A lone tryptophan, the only one in its sequence, lies on a strand of our target, an IS200-like transposase from Pseudomonadota. Nearby runs a helix that mixes acidic side chains with greasy ones. The binder is an antibody Fv, a paired heavy-chain and light-chain variable domain.

The target: MARLPRIVIPGHPHHITQRGNRRSRVFFDEGDYVLYVDLLSEAALKFGTEIWSYCLMPNHVHLIAVPSDKNGLRETFADAAILAISMHT

The starting design: VH: QVQLVESGGGLVQPGRSLRLSCAASGFTFSSSIMHWVRQVPGKGLEWVSGILNSRGRTVYADFVKGRFTIARDNAKNSLFLQMNSLRAEDTALYYCAKASFDVSTSRLYMDVWGQGTTVTVSS VL: AIQMTQSPSSLSASVGDRVTITCRTSQTIDTYLNWYQQKPGKAPKLLIYDASTLQSGVPSRFSGSGYGTDFTLTISSLQPEDFATYFCQQSNIRRTAFGQGTKVEIK

Co-folded model of the target and the binder:
């Protein structure tokens, strides 16, 4: 589940966290990280969001992201978060 | 020494099947990201399929349309490509390739390739 | 799928020449771009990944640049072993694609 900031300022960096269900492990090997980065990169491109940094952990992620409009973070991370969580189940 | 050796290519008629094999040595195969890439002689490279992890997560190019299946056998250090419903345009040299992921850049690249096995689909 | 177009398709050059090859993409790909070298009868060899990062063991006369849709591979002083075909690649795992290649020949 992604934790988005309550106030979104287009063009500025924001801290994003995503977590596995029930603290479960989301990433089991390098290929899982690669797939997540690929899916997030696609969603970020689609919605005009820049990803400045990734911190990928076995059960959650931390990101710095820069949206181009007020809805960009919600749209980007909703699209990517579903796929990341479903990889686990 | 890291090595990939493809086999199983040959001459087949359209509509028939062929299974390619790739024997891996010199690295931990079970956790590696592996690909098939093909090349028509004198033309460009075309990515076919990848298998991403030990649990068998797979990806395919759009042109495959369910005709090909990538698989791995970790006990035999082997990658496979089952090719069904072959067409003339599938004629190519088929490479097996290993990818690596650079954590610092978060970027993927294919750094180890085999010498390829030739598939010819002709009447 | 993303279209990858290299320019030129072929070129003739002499040892010592500066060679520039371009790769243009139909959509922005950030820095998800790699360059490979292929000699006749051999498999491709990685030169550059992430648009500009040299692979270990690749001579410093090779350099890459670009962001978004326009990318460049430069050989600052062409050597005899550099006569080959060069390919760009979009490096995304699910949608990887290669350019059509640029053949560099001896003049």
């Amino acid at each position: 589940m992604a934790r988005l900031p309550r106030i979104v300022i287009p063009g500025h960096p924001h801290h994003i966290t995503q977590r596995g269900n029930r603290r479960s492990r989301v990433f089991f090997d390098e290929g899982d990280y690669v797939l997540y980065v690929d899916l997030l990169s696609e969603a970020a491109l689609k919605f005009g969001t820049e990803i400045w940094s990734y911190c990928l952990m076995p059960n959650h992620v931390h990101l710095i992201a820069v949206p181009s409009d007020k809805n960009g973070l919600r749209e980007t991370f909703a699209d990517a978060a579903i796929l990341a969580i479903s990889m686990h189940t | 020494q890291v090595q990939l050796v493809e086999s199983g290519g040959g001459l087949v008629q359209p509509g028939r099947s062929l299974r390619l094999s790739c024997a891996a040595s010199g690295f931990t195969f079970s956790s590696s990201i592996m690909h098939w890439v093909r090349q028509v002689p004198g033309k460009g490279l075309e990515w076919v399929s990848g298998i991403l992890n030990s649990r068998g997560r797979t990806v395919y190019a759009d042109f495959v349309k369910g005709r090909f299946t990538i698989a791995r056998d970790n006990a035999k250090n082997s990658l496979f490509l089952q090719m069904n419903s072959l067409r003339a345009e599938d004629t190519a040299l088929y490479y097996c390739a290993k990818a690596s992921f650079d954590v610092s850049t978060s970027r993927l690249y294919m750094d180890v390739w085999g010498q390829g096995t030739t598939v010819t689909v002709s009447s | 799928a993303i279209q990858m177009t290299q320019s030129p398709s072929s070129l003739s050059a002499s040892v010592g020449d500066r060679v520039t090859i371009t790769c243009r993409t139909s959509q922005t790909i950030d820095t998800y771009l790699n360059w490979y070298q292929q000699k006749p009868g051999k498999a491709p060899k990685l030169l550059i990944y992430d648009a500009s990062t040299l692979q270990s063991g690749v001579p410093s006369r090779f350099s890459g640049s670009g962001y978004g849709t326009d990318f460049t591979l430069t050989i600052s002083s062409l050597q005899p072993e550099d006569f080959a075909t060069y390919f760009c690649q979009q490096s995304n795992i699910r949608r990887t694609a290669f350019g059509q290649g640029t053949k560099v020949e001896i003049k």

Every structure here is predicted, and every outcome comes from comparing those predictions, with nothing measured. Each trial alters the template, meaning the best design so far. Numbering runs sequentially along each chain, without an antibody numbering scheme. Binder residues are marked heavy-chain or light-chain, and all others belong to the target.

## Trial 1: light-chain R94G

Light-chain Arg94, in CDR-L3, lies against Leu35, Asp38 and Leu39 and forms salt bridges with Asp38 and Glu42. Does R94G strengthen binding, weaken it or leave it alone?

It is predicted to weaken it, and no reliable pose emerges. Glycine offers neither charge nor packing surface, so this pose probably loses an anchor on the acidic helix.

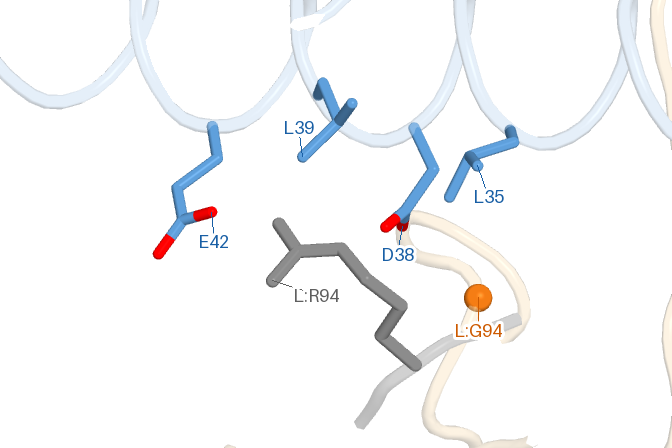
Light-chain R94G laid onto the template's pose near Leu35, Asp38, Leu39 and Glu42, with the old side chain gray, the new one orange and the target's residues blue. Dashes in these pictures mark polar contacts in a single prediction; some don't hold up in repeat predictions, and the text doesn't count them.

## Trial 2: heavy-chain L108I

Heavy-chain Leu108, in CDR-H3, rests on Val34. Before L108I goes on an order sheet, should we expect it to hurt binding?

No, it is predicted to help, and this becomes the template. Isoleucine still covers Val34, while heavy-chain Ile33 gains Glu30, heavy-chain Phe101 gains Tyr33 and light-chain Tyr32 gains Val37. Branching closer to the backbone may let the surrounding loops settle more snugly.

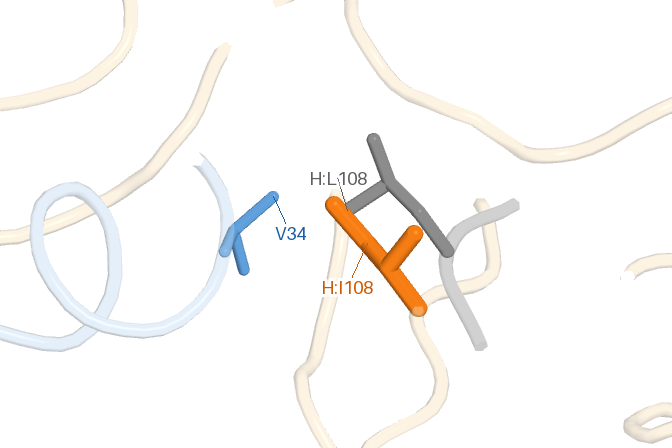
Heavy-chain L108I beside Val34.

## Trial 3: heavy-chain L52S and N53Y, light-chain T28N and N92K

In CDR-H2, heavy-chain Leu52 touches Gly31 and Leu35, and heavy-chain Asn53 touches Asp29 and hydrogen-bonds to Asp32. Light-chain Thr28 meets Leu45, while light-chain Asn92 only grazes Asp38 and Ser41. With all four replaced, is binding predicted to drop?

Yes, steeply, and the model finds no convincing pose. Losing both greasy cover and a hydrogen bond in CDR-H2 is a plausible cause, though no single substitution can be blamed.

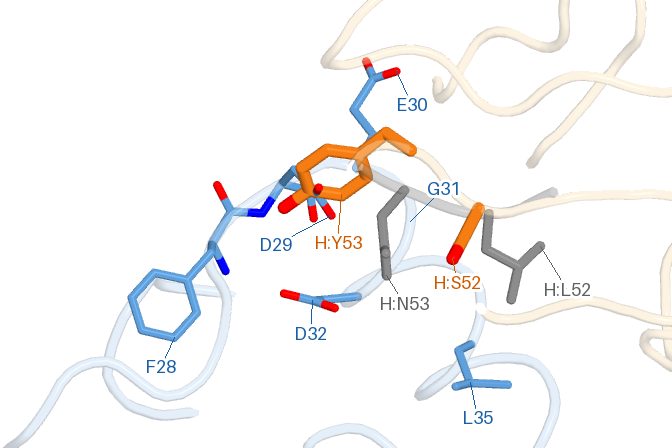
Heavy-chain N53Y and L52S laid onto the template's pose near Asp29, Gly31, Asp32 and Leu35.

## Trial 4: heavy-chain I33R

Heavy-chain Ile33, in CDR-H1, sits against Glu30, Gly31 and Val34. Is I33R a gain, a loss or neither?

It is a predicted loss. The arginine forms a salt bridge with Asp38, but the pose shifts, pulling heavy-chain Phe101 off Glu30 and Tyr33 and heavy-chain Asn53 off Asp29. The salt bridge and other new contacts apparently cannot repay the close fit at the start of the helix.

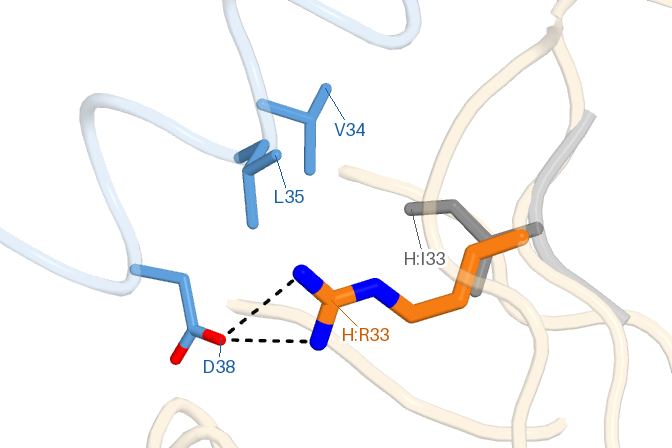
Heavy-chain I33R near Val34, Leu35 and Asp38, with the old binder laid onto the new pose.

## Trial 5: heavy-chain R57H, light-chain Y32F, R94K and T96R

Heavy-chain Arg57 hydrogen-bonds to the backbone of Ser86. Light-chain Tyr32 touches Val37 and Ser41 and hydrogen-bonds to Tyr54, light-chain Arg94 holds its salt bridges with Asp38 and Glu42, and light-chain Thr96 has no steady partner. Would ordering this set cost us binding?

No, predicted binding improves, and all four are carried forward. The pose shifts: light-chain Arg96 now pairs with Asp38, while light-chain Lys94 merely brushes Ser41 and Leu45. Light-chain Phe32 lies on Ser53 and Tyr54, and heavy-chain His57 on Leu35 and Met87.

Handing Asp38 to another arginine may be what makes the old one dispensable, but the credit belongs to the group.

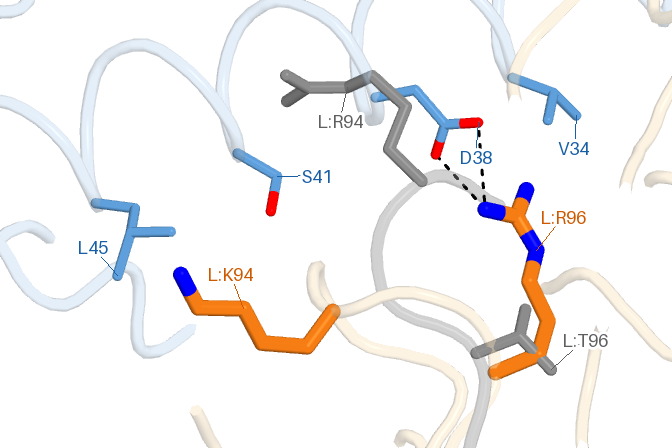
Light-chain R94K and T96R near Val34, Asp38, Ser41 and Leu45, with the old binder laid onto the new pose.

## Trial 6: light-chain N92F

Light-chain Asn92 now hydrogen-bonds to the backbone of Ile51 and Trp52, and its own backbone bonds to Tyr54. Suppose N92F is introduced: does predicted binding fall?

Yes, it falls. Phenylalanine spreads across Ile51 through Tyr54 and keeps the Tyr54 bond, but its ring cannot hydrogen-bond to the strand's backbone. Light-chain Gln27 also loses Glu50, Ile51 and Trp52. This stretch of strand seems to prefer polar partners to added bulk.

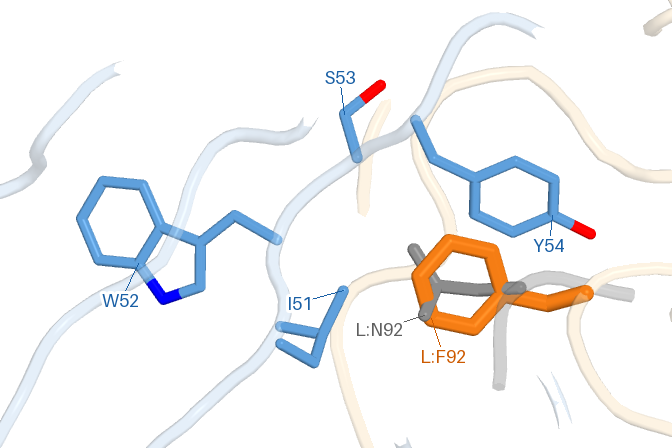
Light-chain N92F against Ile51, Trp52, Ser53 and Tyr54.

## Trial 7: heavy-chain F101Y and I108V, light-chain T28V

Heavy-chain Phe101 touches Glu30, Tyr33, Val34 and Leu56, with a backbone hydrogen bond to Glu30. Heavy-chain Ile108 covers Val34, and light-chain Thr28 rests on Trp52. Do these substitutions raise affinity, lower it or change nothing?

They raise predicted affinity and give us a new template. The tyrosine keeps only Glu30 and Tyr33, each valine keeps its predecessor's partner, and heavy-chain Val59 picks up Asp38. A fully nonpolar side chain may suit Trp52 better than threonine does, although this trial cannot separate the effects.

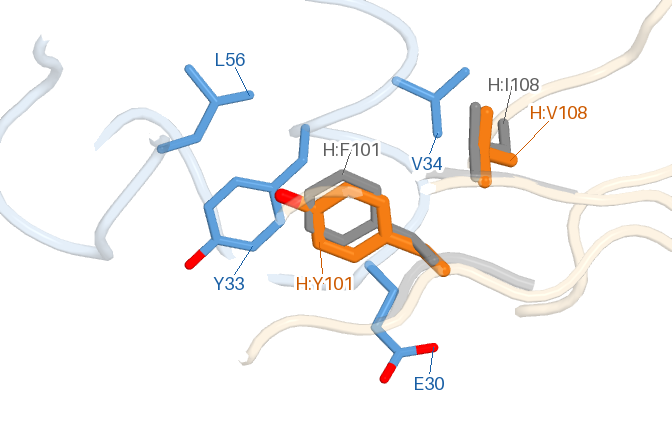
Heavy-chain F101Y and I108V near Glu30, Tyr33, Val34 and Leu56.

## Trial 8: heavy-chain L52Q and S106K, light-chain R95D

Heavy-chain Leu52 covers Val34 and Leu35. Heavy-chain Ser106 touches Tyr54 and hydrogen-bonds to the backbone of Leu56, while light-chain Arg95 has no lasting contact. If we ordered this variant, should we expect binding to suffer?

Yes, badly, according to the prediction. The binder adopts a different pose, with the glutamine at Ala44, Leu45 and Thr49, the lysine at Asp69 and the aspartate unengaged. Putting a polar group on a greasy patch and a long side chain in a serine's place may together disfavor the original pose.

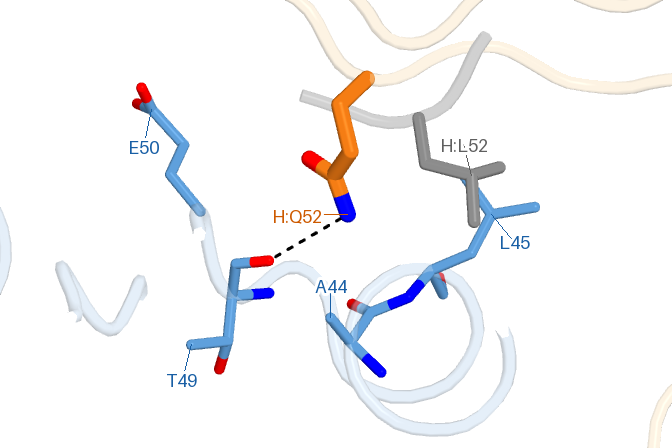
Heavy-chain L52Q near Ala44, Leu45, Thr49 and Glu50, with the old binder laid onto the new pose.

## Trial 9: heavy-chain N53V, Y101L and S106G, light-chain N92D

Heavy-chain Asn53 touches Gly31 and bonds to Asp32, and heavy-chain Tyr101 lies on Glu30 and Tyr33. Heavy-chain Ser106 and light-chain Asn92 both bond to the target's backbone. With these replaced, is binding expected to drop?

Yes, a large drop is predicted, with no trustworthy pose. Removing or altering polar groups on both chains while giving up an aromatic ring probably disturbs too much at once.

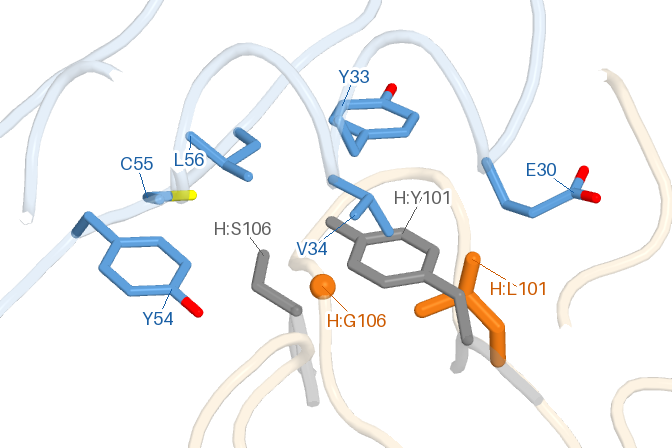
Heavy-chain Y101L and S106G near Glu30, Tyr33, Tyr54 and Leu56.

## Trial 10: heavy-chain Y101F

Heavy-chain Tyr101 leans on Glu30 and Tyr33. Is the return to phenylalanine favorable, unfavorable or neutral?

It is about neutral in the model, so the tyrosine stays. Phenylalanine regains Val34, Leu56 and the backbone bond to Glu30, while heavy-chain Ser106 loses Tyr54. The hydroxyl looks optional, which suggests that trial 7 owes its gain to one or both valines.

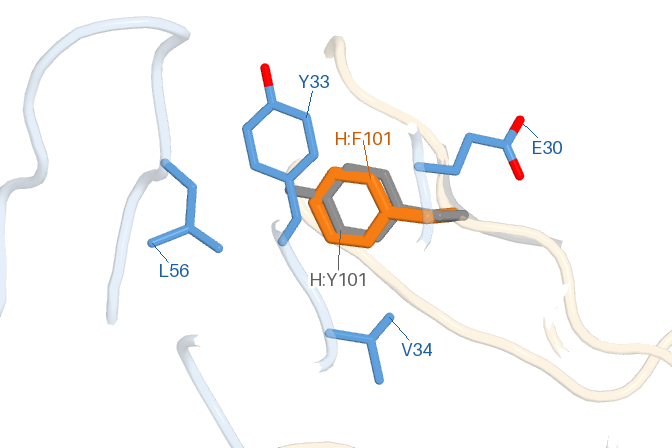
Heavy-chain Y101F near Glu30, Tyr33, Val34 and Leu56.

## Trial 11: light-chain N92F

In the current template, light-chain Asn92 still bonds to Tyr54 and to the backbone of Ile51 and Trp52. Would N92F hurt in this setting?

Yes, and this time the predicted loss is large. The ring again trades backbone bonding for packing along the strand. Light-chain Gln27 loses Glu50, heavy-chain Val59 loses Asp38 and heavy-chain Ser106 loses Tyr54, with heavy-chain Val103 on Pro58 as compensation. Seeing a loss in both templates strengthens the case for the asparagine's amide.

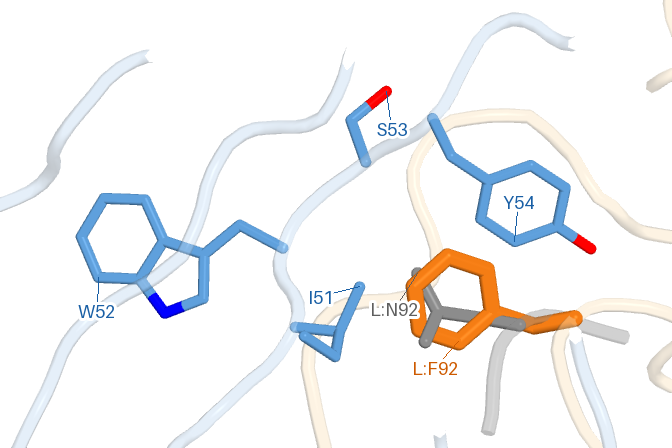
Light-chain N92F beside Ile51, Trp52, Ser53 and Tyr54.

## Trial 12: heavy-chain S106V

Heavy-chain Ser106, in CDR-H3, sits on Tyr54 and bonds to the backbone of Leu56. Assuming it becomes valine, does predicted binding decline?

Yes, sharply. Valine packs against Tyr33, Val34, Val37 and Leu56, but the hydrogen bond is gone and the pose shifts. Heavy-chain Leu52 leaves Val34 and Leu35, and heavy-chain Arg55 loses its bond to the backbone of Met87. A small polar side chain may help hold the whole binder in register.

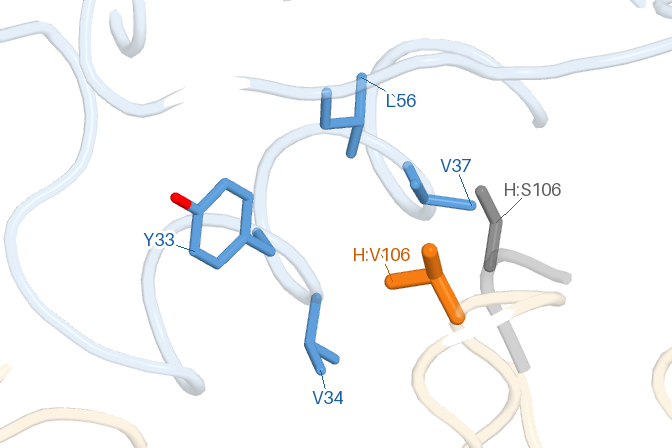
Heavy-chain S106V near Tyr33, Val34, Val37 and Leu56, with the old binder laid onto the new pose.

## Trial 13: heavy-chain Y101F, S106Y and R107M

Heavy-chain Tyr101 meets Glu30 and Tyr33, heavy-chain Ser106 meets Tyr54 and Leu56, and heavy-chain Arg107 just skims Tyr54. Is this reworked CDR-H3 stronger, weaker or unchanged in binding?

It is predicted to be much weaker. The phenylalanine adds Val34, the new tyrosine still bonds to the backbone of Leu56, and the methionine finds no steady partner. The pose shifts, taking light-chain Gln27 off Glu50 and Ile51. Since Y101F alone is neutral, suspicion falls on the other two, perhaps on the bulk of S106Y.

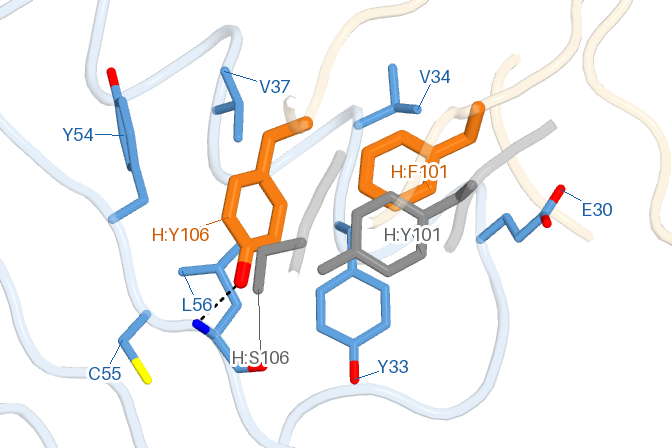
Heavy-chain Y101F and S106Y near Glu30, Tyr33, Val34, Tyr54 and Leu56.

## Trial 14: heavy-chain L52I

Heavy-chain Leu52 rests on Val34 and Leu35. Is there a binding penalty to expect before ordering L52I?

No, predicted binding is essentially unchanged, and the template keeps leucine. Isoleucine holds both contacts and adds Gly31, while heavy-chain His57 gains a bond to the backbone of Ser86. Either hydrophobic shape seems to serve this patch.

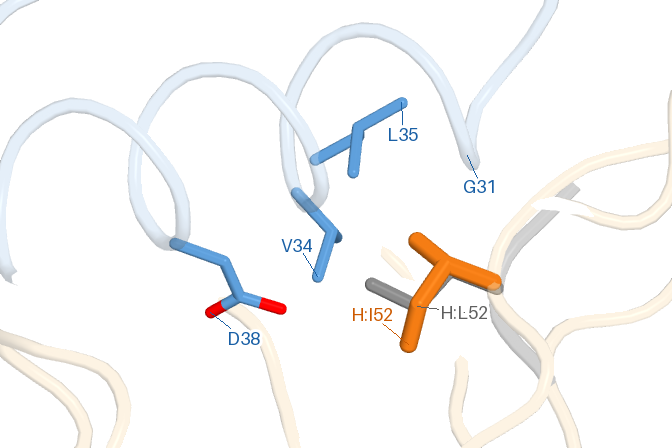
Heavy-chain L52I near Gly31, Val34, Leu35 and Asp38.

## Trial 15: heavy-chain N53I, S54D, V59Y and Y101V

Heavy-chain Asn53 touches Gly31 and bonds to Asp32, and heavy-chain Ser54 bonds to Asp29. Heavy-chain Val59 touches Asp38, and heavy-chain Tyr101 covers Glu30 and Tyr33. Once all four change, is binding predicted to fall?

Yes, by a wide margin. The isoleucine keeps Gly31 without the Asp32 bond, and the aspartate lets go of Asp29, plausibly because like charges repel. The new tyrosine stays on Asp38, but the new valine reaches only Glu30. Any of these losses could contribute.

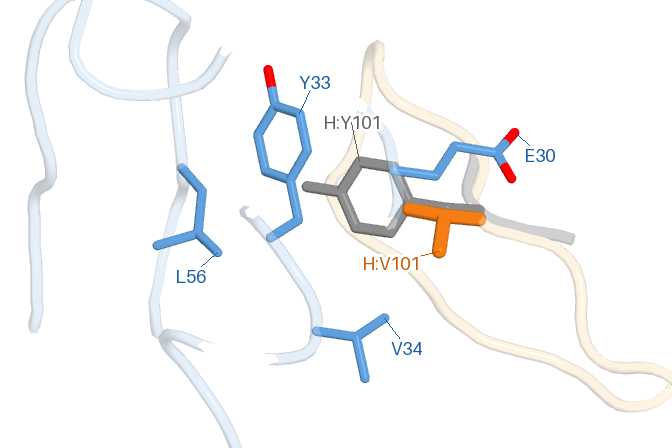
Heavy-chain Y101V near Glu30, Tyr33, Val34 and Leu56.

## Trial 16: heavy-chain I33L, L52G and Y101R, light-chain N92S

Heavy-chain Ile33, Leu52 and Tyr101 together cover Glu30, Gly31, Tyr33, Val34 and Leu35, while light-chain Asn92 bonds to the strand. Does this combination enhance binding, reduce it or leave it level?

It greatly reduces predicted binding, leaving no dependable pose. Much of the nonpolar cover on the helix changes just as the strand's amide partner is removed, so the damage may be shared.

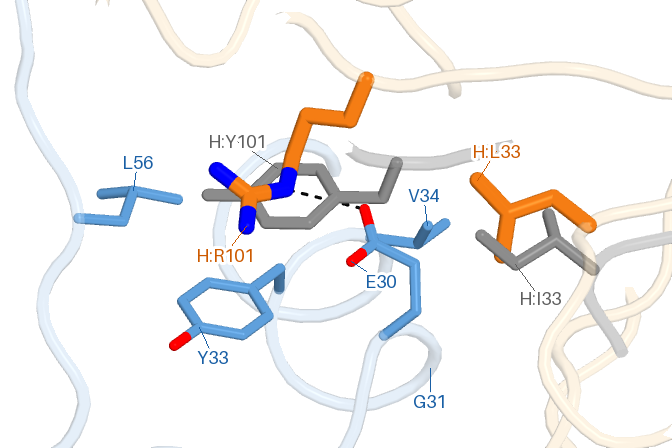
Heavy-chain Y101R and I33L near Glu30, Gly31, Tyr33, Val34 and Leu56.

## Trial 17: light-chain D30Y

Light-chain Asp30, in CDR-L1, touches Ser53 and hydrogen-bonds to it. Would an order for D30Y be likely to bring a weaker binder?

Yes, a far weaker one by prediction. The tyrosine leaves Ser53 and hardly reaches Glu50. Light-chain Asn92 also loses its bond to Ile51, and light-chain Ile93 comes off Ser41. The short carboxylate probably helps position the neighboring contacts as well as making its own.

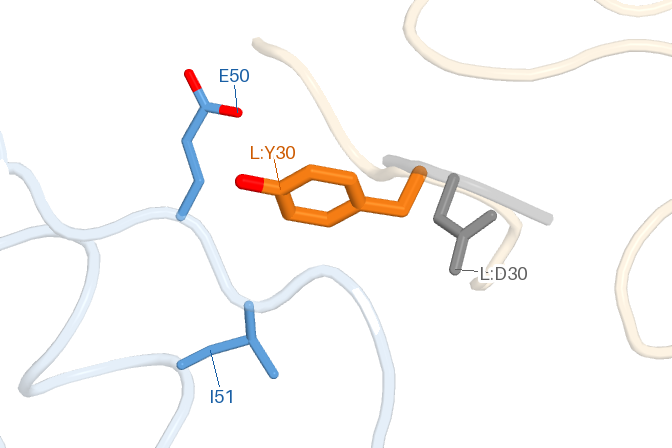
Light-chain D30Y near Glu50 and Ile51, with the old binder laid onto the new pose.

## Trial 18: heavy-chain S30E

Heavy-chain Ser30, in CDR-H1, makes no consistent contact with the target. If it becomes glutamate, does predicted binding drop?

No, it stays about level, and the template is kept. The glutamate is equally unengaged, so its charge is probably too far from the acidic helix to matter.

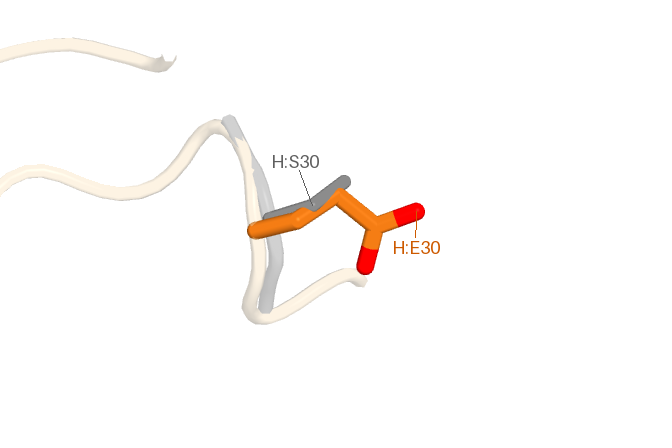
Heavy-chain S30E, with no target residue close enough to draw.

## What this target wants

The best design is the template from trial 7, carrying heavy-chain R57H, F101Y and L108V and light-chain T28V, Y32F, R94K and T96R. It is predicted to bind far better than the starting design, with moderate confidence in the modelled interface.

Its sequence: VH: QVQLVESGGGLVQPGRSLRLSCAASGFTFSSSIMHWVRQVPGKGLEWVSGILNSRGHTVYADFVKGRFTIARDNAKNSLFLQMNSLRAEDTALYYCAKASYDVSTSRVYMDVWGQGTTVTVSS VL: AIQMTQSPSSLSASVGDRVTITCRTSQVIDTFLNWYQQKPGKAPKLLIYDASTLQSGVPSRFSGSGYGTDFTLTISSLQPEDFATYFCQQSNIKRRAFGQGTKVEIK

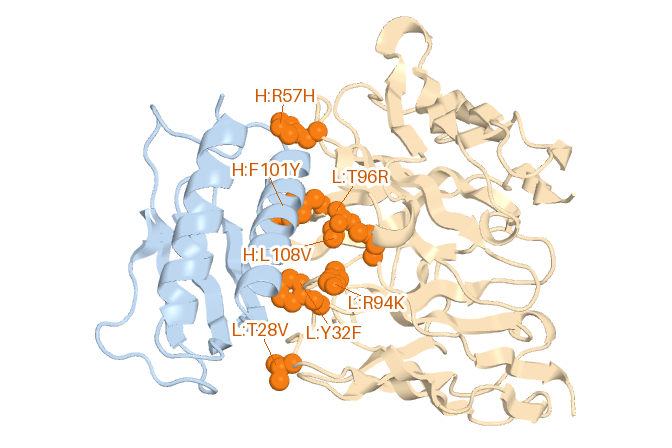
The final complex, with the target pale blue, the binder pale orange and the side chains that differ from the start as orange spheres.

On the helix, the predictions favor nonpolar cover from Glu30 to Leu35: isoleucine at heavy-chain 33, leucine or isoleucine at heavy-chain 52, either tested aromatic at heavy-chain 101 and a compact branched side chain at heavy-chain 108. The helix's aspartates take polar or positive partners, with heavy-chain Ser54 at Asp29, heavy-chain Asn53 and Arg55 at Asp32, and light-chain Arg96 at Asp38. Support for those pairings comes from modelled contacts and grouped substitutions.

Along the strand, the predictions most clearly favor small hydrogen-bonding side chains: light-chain Asn92 for the backbone of Ile51 and Trp52, light-chain Asp30 for Ser53, and heavy-chain Ser106 for the backbone of Leu56. Light-chain Val28 and Phe32 supply nonpolar packing against Trp52 and Tyr54.

The predictions argue against replacing those small polar residues with greasy or bulky ones, even when new packing appears. They also disfavor giving up close packing for a salt bridge that shifts the pose, and leaving Asp38 without a positive partner.